# Designing a minibinder for a Cuscuta phosphoribohydrolase

A phenylalanine on a target helix, set among hydrophobic neighbours with charged residues nearby, marks this site on cytokinin riboside 5'-monophosphate phosphoribohydrolase from Cuscuta sect. Cleistogrammica. An 85-residue minibinder meets it with two helices.

Target sequence: MEGTSRTLPYTIRFVGLLGRHSFGKNPKFMATVVDLGRELIRRRISLAYGGGNVGLQGAVASIVFNNGGLVRGFIPEYLATRRVYGPTYGVEHTVSSNYYQYFEMNHAVEAFIVLPGGVDTMEGLFTLISWASEGLHNRPIGLLNIDGYFNNLLKFLDDAVRQNFMASS

Starting binder: RPRELFMQFMEFIREEYDEEREESDEEEFIIVFERLRRIFELFLRILPRRTGDRDLIREIREEFEEFFEELREEAQRYFERRRRQ

Predicted starting complex, target first:
């Protein structure tokens, strides 16, 4: 992760990814995701994500896994049984709910990267923001702010919470 | 300021709803639609604490519930129409 945040550990080895299980409509999403996957491999960063092989999350996971990186998928049981997400790259960890998905990811990683869009992304992001605002953790959160996707969100965040964010457009 | 933030949040929710409805089949959509309510509750928890006015929060909840129900009805009509094709 090439963050400009001064709060990020320089030697981050494990990153959690929040992203959609679809590709979205903006073609820049996929291009940026490919660049992200390459950067994670270049830095030898291991990936935790929401499981499956579809959408923006799956694309990043595919790149990391197929280039020899360590990948762990954290997927809620009710979604794992749908099979629409496809097989998980790397090691699959089935959890009981979306809450425990974020909880287990938070214990496994040193930072988060957040991709634009999707209910999955927003639920996870707001959960992390809620925990940070209550002082429950301080992991850095990097937003891939493609085409200003997160601009409205950034306007409403408390200054203290915003210090944990890194945005890229 | 809290009212402005809520309106921005609602616009964001509308955009996510529209995109998800178009990209998902009905079963997938139903699963994710109810999660929008959890996202709203999380939004309320992360609003700046200086805005703890109970009347404002109650108004925002009422507005969200009306909006959410309208979205649900739109989705029901959308997928009913899609099934008839």
């Amino acid at each position: 992760m090439e963050g400009t945040s001064r709060t990020l550990p320089y030697t981050i080895r494990f990153v959690g990814l929040l992203g959609r299980h679809s590709f979205g409509k903006n073609p820049k999403f996929m291009a940026t995701v490919v660049d992200l996957g390459r950067e994670l491999i270049r830095r030898r960063i291991s990936l935790a994500y929401g499981g499956g092989n579809v959408g923006l999350q799956g694309a990043v996971a595919s790149i990391v896994f197929n280039n020899g990186g360590l990948v762990r998928g954290f997927i809620p049981e009710y979604l794992a049984t749908r099979r629409v997400y496809g097989p998980t790259y790397g090691v699959e960890h089935t959890v009981s709910s979306n809450y425990y998905q974020y909880f287990e990811m938070n214990h496994a990683v040193e930072a988060f990267i957040v991709l634009p869009g999707g209910v999955d992304t927003m639920e996870g992001l707001f959960t992390l923001i809620s925990w940070a605002s209550e002082g429950l953790h301080n992991r850095p959160i990097g937003l891939l702010n493609i085409d200003g996707y997160f601009n409205n969100l950034l306007k409403f965040l408390d200054d203290a919470v915003r210090q944990n964010f890194m945005a890229s457009s | 300021r809290p009212r402005e933030l809520f309106m921005q949040f609602m616009e964001f929710i509308r955009e996510e709803y529209d995109e998800e409805r178009e990209e998902s089949d009905e079963e997938e959509f139903i699963i994710v639609f109810e999660r929008l309510r959890r996202i709203f509750e999380l939004f309320l928890r992360i609003l700046p604490r200086r805005t703890g006015d109970r009347d404002l929060i109650r108004e925002i909840r009422e507005e969200f519930e009306e909006f959410f129900e309208e979205l649900r009805e739109e989705a029901q009509r959308y997928f009913e129409r899609r099934r008839r094709q």

Every structure and binding outcome here is a computer prediction, not a measurement. Substitutions are always in the binder, and each variant is built on and compared with the current lead, initially the starting design.

1. I'm curious: does p.Glu4Arg/p.Phe12Ile/p.Leu42Pro leave the target bound more firmly? Prediction: No, far less firmly. No reliable pose emerges. In the lead, binder Glu4 has no steady contact, Phe12 rests on target Met122, and Leu42 covers target Phe126 and Thr127. Proline may disrupt the second helix, though its effect is not isolated.

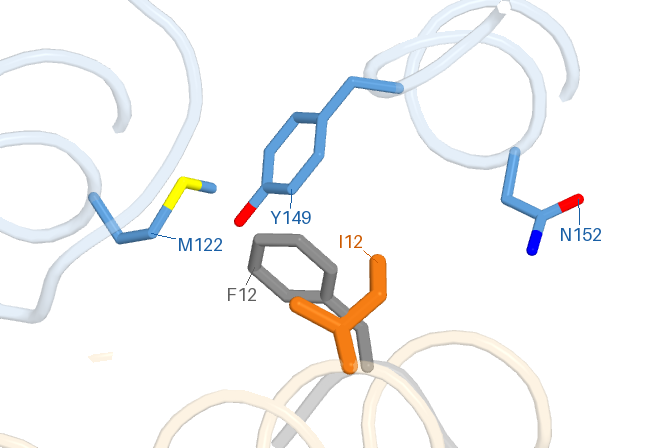
Substitution p.Phe12Ile overlaid on the earlier pose near target Met122, Tyr149 and Asn152, with the old side chain gray, the new orange and the target blue. Throughout, dashed lines are the polar contacts of just the one model drawn; some don't hold up in repeat predictions, and the text doesn't count them.

2. Would p.Glu23Leu/p.Arg38Lys/p.Leu42Met make a stronger or weaker binding candidate? Prediction: Much weaker, it seems. The binder cannot be placed with confidence. Leucine cannot reproduce the bonds from binder Glu23 to target Arg20 and Ser22, and flexible methionine may fit target Phe126 less well. Binder Arg38 only grazes the target in the lead.

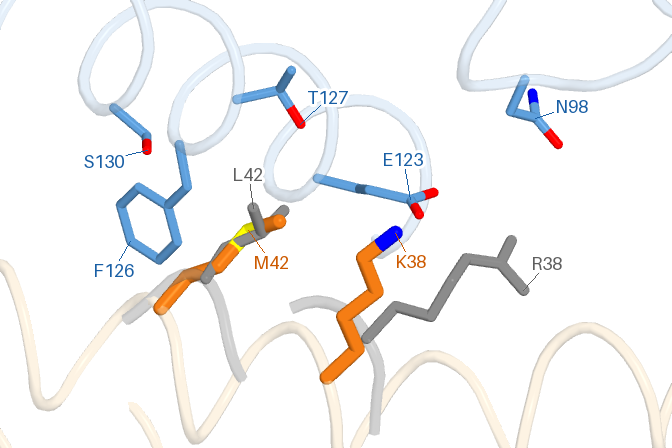
Substitutions p.Leu42Met/p.Arg38Lys near target Glu123, Phe126 and Thr127.

3. I wonder, how does p.Phe12Ile/p.Arg35Thr/p.Arg49Gln affect recognition of the target? Prediction: Recognition improves, and this becomes the current lead. Binder Ile12 adds target Leu153 and Phe156 to its Met122 contact, suggesting that a branched side chain suits this hydrophobic patch. Thr35 gives up salt bridges to target Asp120 and Glu123 but still touches Val119, while Gln49 makes no steady contact. Binder Glu20 gains a hydrogen bond to the backbone of target Val119, and Gln8 gains one to target Asp159.

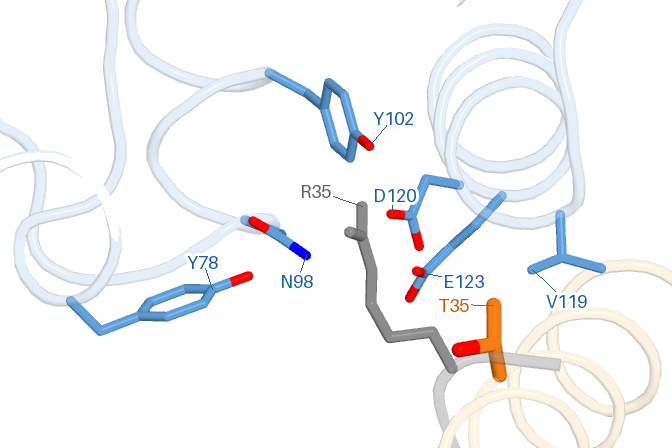
Substitution p.Arg35Thr near target Val119, Asp120 and Glu123.

4. Can you tell me whether binding gets worse or better with p.Gln8Arg/p.Thr35Asn/p.Leu42Gln? Prediction: Far worse, most likely. Binder Arg8 forms a salt bridge with target Asp159 but leaves Phe156, and Asn35 keeps threonine's partners. Gln42 adds a hydrogen bond to target Ser130, yet puts a polar amide against Phe126. The new polar bonds apparently do not repay the poorer hydrophobic fit.

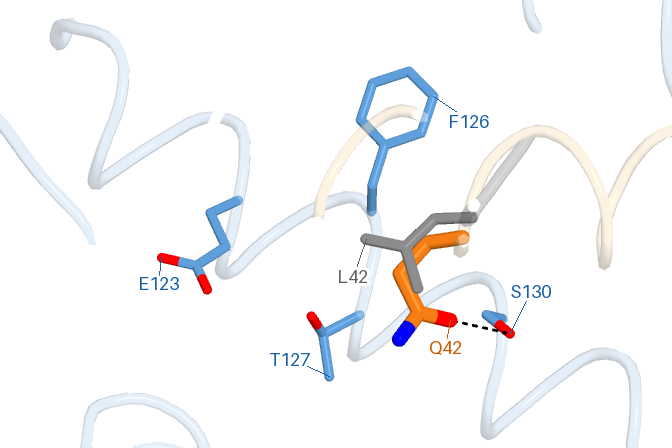
Substitution p.Leu42Gln near target Phe126, Thr127 and Ser130.

5. Give me a call on p.Leu5Phe/p.Gln8Ile/p.Arg45Tyr: keep, cut or indifferent? Prediction: Cut; binding worsens sharply. The pose is unresolved. In the lead, binder Leu5 nestles against target Phe156, Asp159 and Ala160, where a ring might crowd it. Ile8 cannot retain the hydrogen bond to target Asp159, nor Tyr45 the salt bridge to target Glu134.

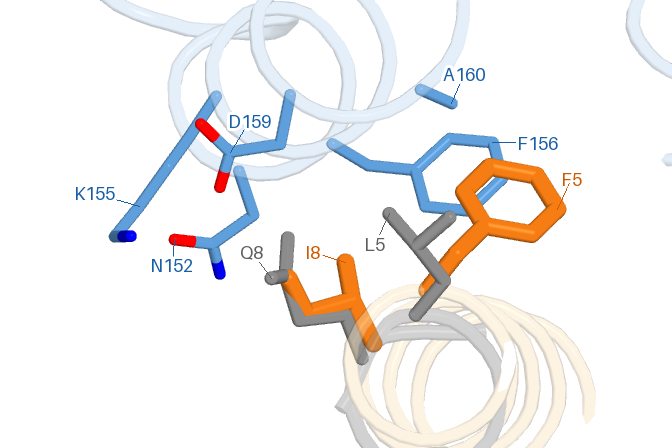
Substitutions p.Leu5Phe/p.Gln8Ile overlaid on the earlier pose near target Phe156, Asp159 and Ala160.

6. Does p.Arg1Leu/p.Glu20Gln/p.Ile46Ser give a firmer hold on the target? Prediction: No, a much looser one. Binder Leu1 removes a like charge near target Arg162 and bonds through its backbone to Gln163. However, Gln20 loses the hydrogen bond to target Val119, and small Ser46 gives up isoleucine's packing against target Phe126, Ile129 and Ser130. Those losses plausibly dominate.

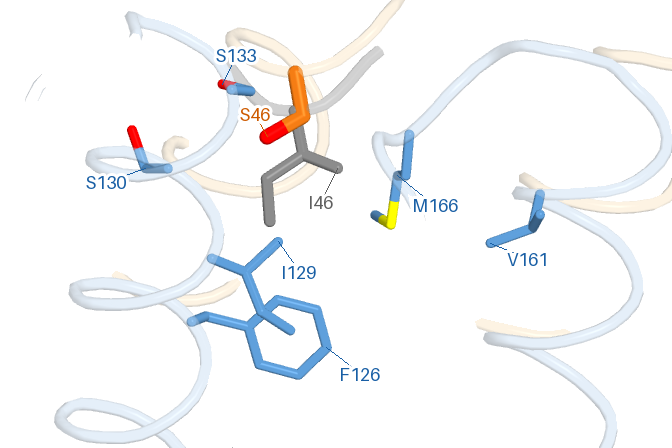
Substitution p.Ile46Ser near target Phe126, Ile129 and Ser130.

7. Is p.Glu15Ser/p.Glu19Lys/p.Glu20Ser a stronger or weaker candidate? Prediction: Weaker, it seems. Each substitution removes a polar link to the target: position 15 to Asn152, 19 to Arg20, and 20 to the Val119 backbone. Serine is probably too short to reach, and lysine carries the wrong charge to pair with arginine.

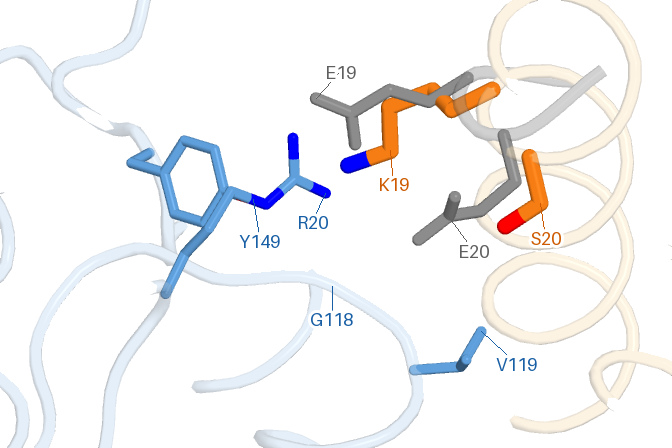
Substitutions p.Glu19Lys/p.Glu20Ser near target Arg20, Val119 and Tyr149.

8. Could you explain what p.Val32Trp/p.Thr35Arg/p.Ile39Arg does to recognition? Prediction: Recognition suffers greatly. The binder adopts a different pose, with Trp32 off target Val119 and Arg35 against target Tyr78. Binder Arg39 pairs with target Asp120 and Glu123 but abandons isoleucine's contacts with Met122 and Phex126's ring. These larger side chains may not fit the original arrangement.

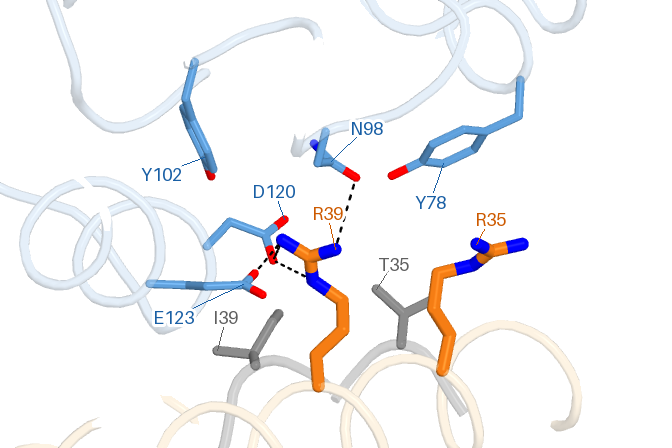
Substitutions p.Ile39Arg/p.Thr35Arg near target Tyr78, Asp120 and Glu123, with the old binder overlaid on the new pose.

9. Does binding get worse or better with p.Phe9His/p.Glu19Gln/p.Leu42Met? Prediction: Much worse, most likely. The pose shifts, and binder position 9 leaves target Phe126 and Phe156 for Tyr149, Phe150 and Leu153. Histidine may be too polar for the original seat. Neutral Gln19 loses the salt bridge to target Arg20, while Met42 retains leucine's contacts and adds target Glu123.

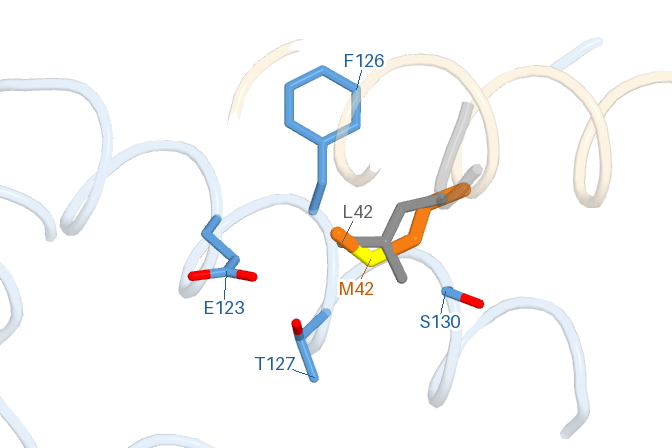
Substitution p.Leu42Met near target Glu123, Phe126 and Thr127.

10. What is the call on p.Arg1Leu/p.Phe9Asn/p.Glu23Met? Prediction: Cut; binding falls steeply. No dependable complex forms. Leu1 removes a potential repulsion, but Asn9 takes away the ring that meets target Phe126 and Phe156, and Met23 cannot form a salt bridge with target Arg20. Either loss could matter.

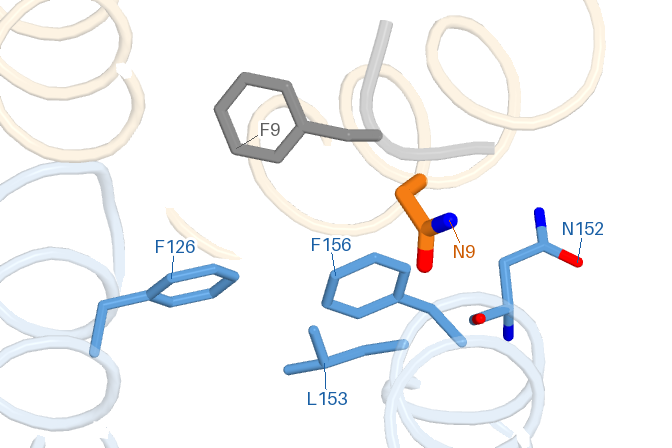
Substitution p.Phe9Asn overlaid on the earlier pose near target Phe126 and Phe156.

11. I'd appreciate your insight: does p.Arg38Val/p.Phe43Leu/p.Arg45Lys bind more firmly than the current lead? Prediction: No, far less firmly. Binder Val38 touches target Glu123 without the former salt bridge, and Lys45 loses the bridge to target Glu134 despite keeping its charge. Leu43 still meets target Phe156, though a smaller side chain may fill the space less well.

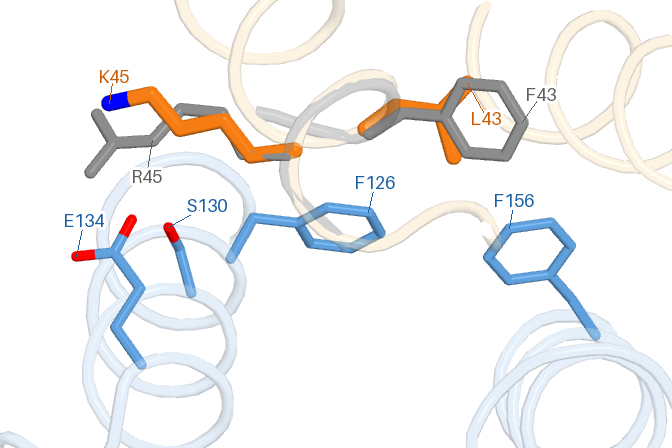
Substitutions p.Arg45Lys/p.Phe43Leu near target Glu134 and Phe156.

12. Would p.Gln8Leu/p.Glu16Val/p.Arg50Leu be a stronger or weaker candidate? Prediction: Stronger, it seems, so it becomes the current lead. Binder Leu8 trades the hydrogen bond to target Asp159 for packing across Asn152, Lys155 and Phe156. Val16 contacts target Val119 in place of Met122, and position 50 still has no steady partner. Binder Glu22 also regains its starting salt bridge to target Lys25. Better hydrophobic matching on the first helix is a plausible explanation, though no substitution earns the credit alone.

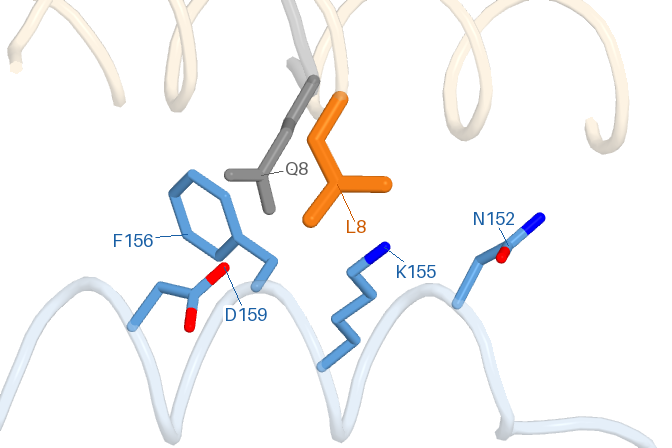
Substitution p.Gln8Leu near target Asn152, Lys155, Phe156 and Asp159.

13. How is recognition affected by p.Thr35Arg/p.Leu42Ser/p.Leu50Trp? Prediction: Recognition suffers badly. Binder Arg35 restores salt bridges to target Asp120 and Glu123, and Trp50 reaches target Ala160 and Gln163. But Ser42 loses target Thr127, and binder Ile46 slips off target Phe126. Thinner coverage of that ring may outweigh the gains.

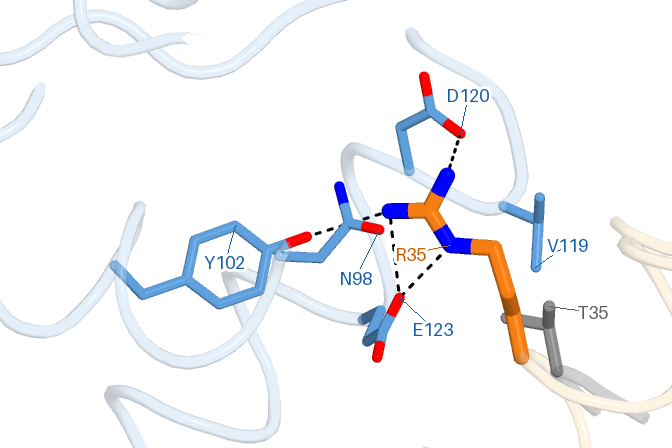
Substitution p.Thr35Arg near target Val119, Asp120 and Glu123.

14. Please tell me, is binding worse or better with p.Glu19Asp/p.Ile39Ala/p.Phe43Met? Prediction: Far worse, most likely. The shorter binder Asp19 loses its bonds to target Arg20 and Tyr149. Ala39 keeps target Met122 but no longer reaches Glu123 or Phe126, probably leaving a gap. Met43 still contacts target Phe156, without an aromatic face.

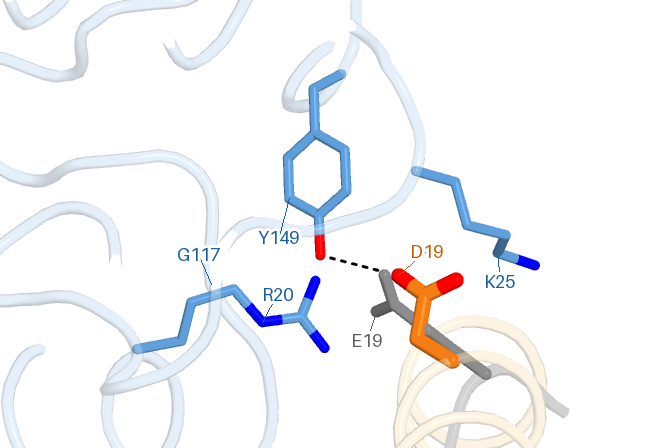
Substitution p.Glu19Asp near target Arg20, Lys25 and Tyr149.

15. Keep, cut or indifferent on p.Glu11Phe/p.Glu23Asn/p.Leu50Phe? Prediction: Cut; binding worsens greatly. Binder Phe11 gains contact with target Asn152, and Phe50 with target Ala160 and Gln163. Meanwhile Asn23 loses the salt bridge to target Arg20, and binder Ile12 leaves target Leu153 and Phe156. The peripheral rings may unsettle the central packing.

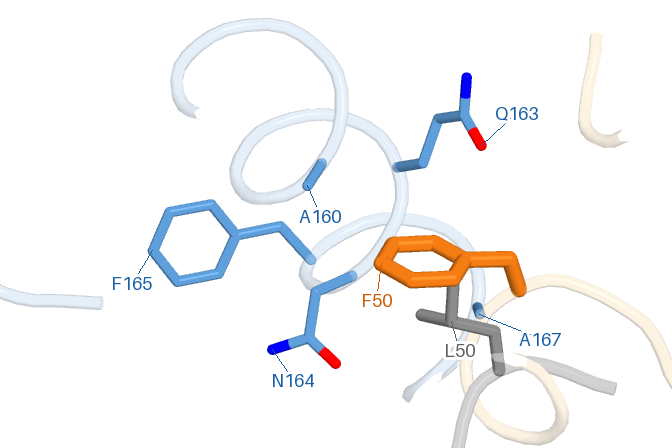
Substitution p.Leu50Phe near target Ala160 and Gln163.

16. Is the target held more firmly with p.Arg1Asp/p.Leu36Ile/p.Phe43Pro? Prediction: No, much less firmly. The pose is too uncertain to read. In the lead, binder Arg1 only brushes the target, and Leu36 lies against target Val119. Pro43 is the likeliest cause, since it removes a ring facing target Phe156 and can kink the helix.

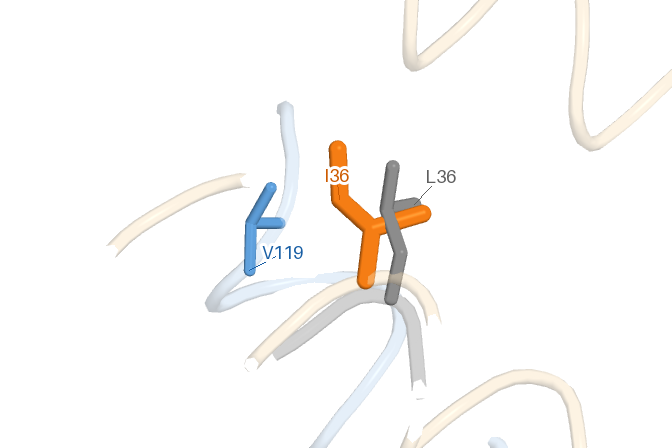
Substitution p.Leu36Ile near target Val119.

17. Does p.Glu19Asp/p.Glu20His/p.Leu36Phe make a stronger or weaker candidate? Prediction: Weaker, it seems. This time binder Asp19 keeps its bonds to target Arg20 and Tyr149, so shortening need not break them, although it loses packing against the tyrosine. His20 and Phe36 both touch target Val119, but the hydrogen bond from position 20 to its backbone disappears, which may contribute.

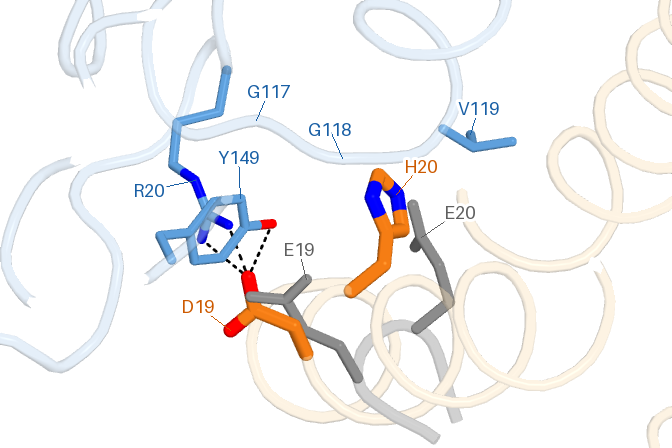
Substitutions p.Glu19Asp/p.Glu20His near target Arg20, Val119 and Tyr149.

18. Can you help me understand the effect of p.Ile12Met/p.Ile39Met/p.Leu50Ile on recognition? Prediction: Recognition suffers severely. No trustworthy pose appears. In the lead, binder Ile12 meets target Asn152, Leu153 and Phe156, Ile39 meets target Met122, Glu123 and Phe126, and Leu50 has no steady contact. Methionine preserves hydrophobicity, so shape may be what matters.

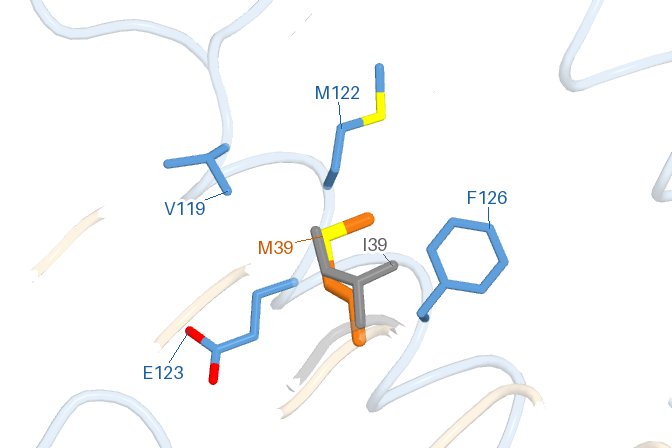
Substitution p.Ile39Met near target Met122, Glu123 and Phe126.

The best design overall is variant 12, carrying p.Gln8Leu/p.Phe12Ile/p.Glu16Val/p.Arg35Thr/p.Arg49Gln/p.Arg50Leu. Its modelled interface is confident, and it is predicted to bind far better than the starting design.

Final binder: RPRELFMLFMEIIREVYDEEREESDEEEFIIVFETLRRIFELFLRILPQLTGDRDLIREIREEFEEFFEELREEAQRYFERRRRQ

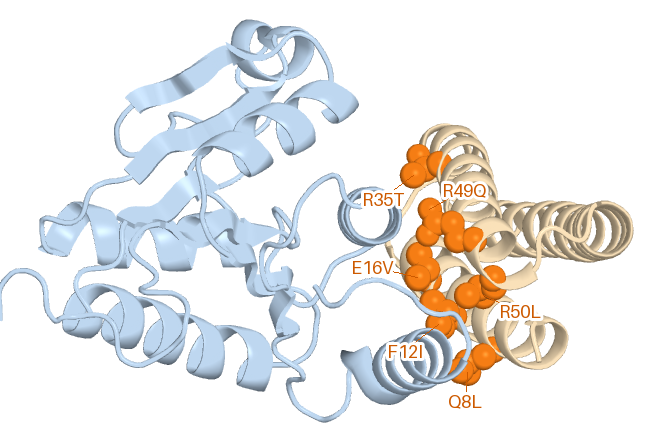
The whole final complex, with the target pale blue, the binder pale orange and side chains differing from the start as orange spheres.

What does this target want from a binder? Because substitutions come in groups, single-position preferences are inferences. The predictions favor hydrophobic coverage of two target rings: Phe126 by binder Phe9, Ile39, Leu42 and Ile46, and Phe156 by binder Leu5, Leu8, Ile12 and Phe43. Around target Val119, they favor modest side chains such as binder Val16, Val32, Thr35 and Leu36.

At the edges, they favor binder glutamates: Glu19 and Glu23 for target Arg20, Glu22 for Lys25, Glu15 for Asn152, and Glu20 for the Val119 backbone. Binder Arg38 complements target Glu123. They disfavor proline within the helices, polar or undersized replacements over the two rings, methionine in place of the central leucine and isoleucines, and extra salt bridges or peripheral aromatics gained at the expense of central packing.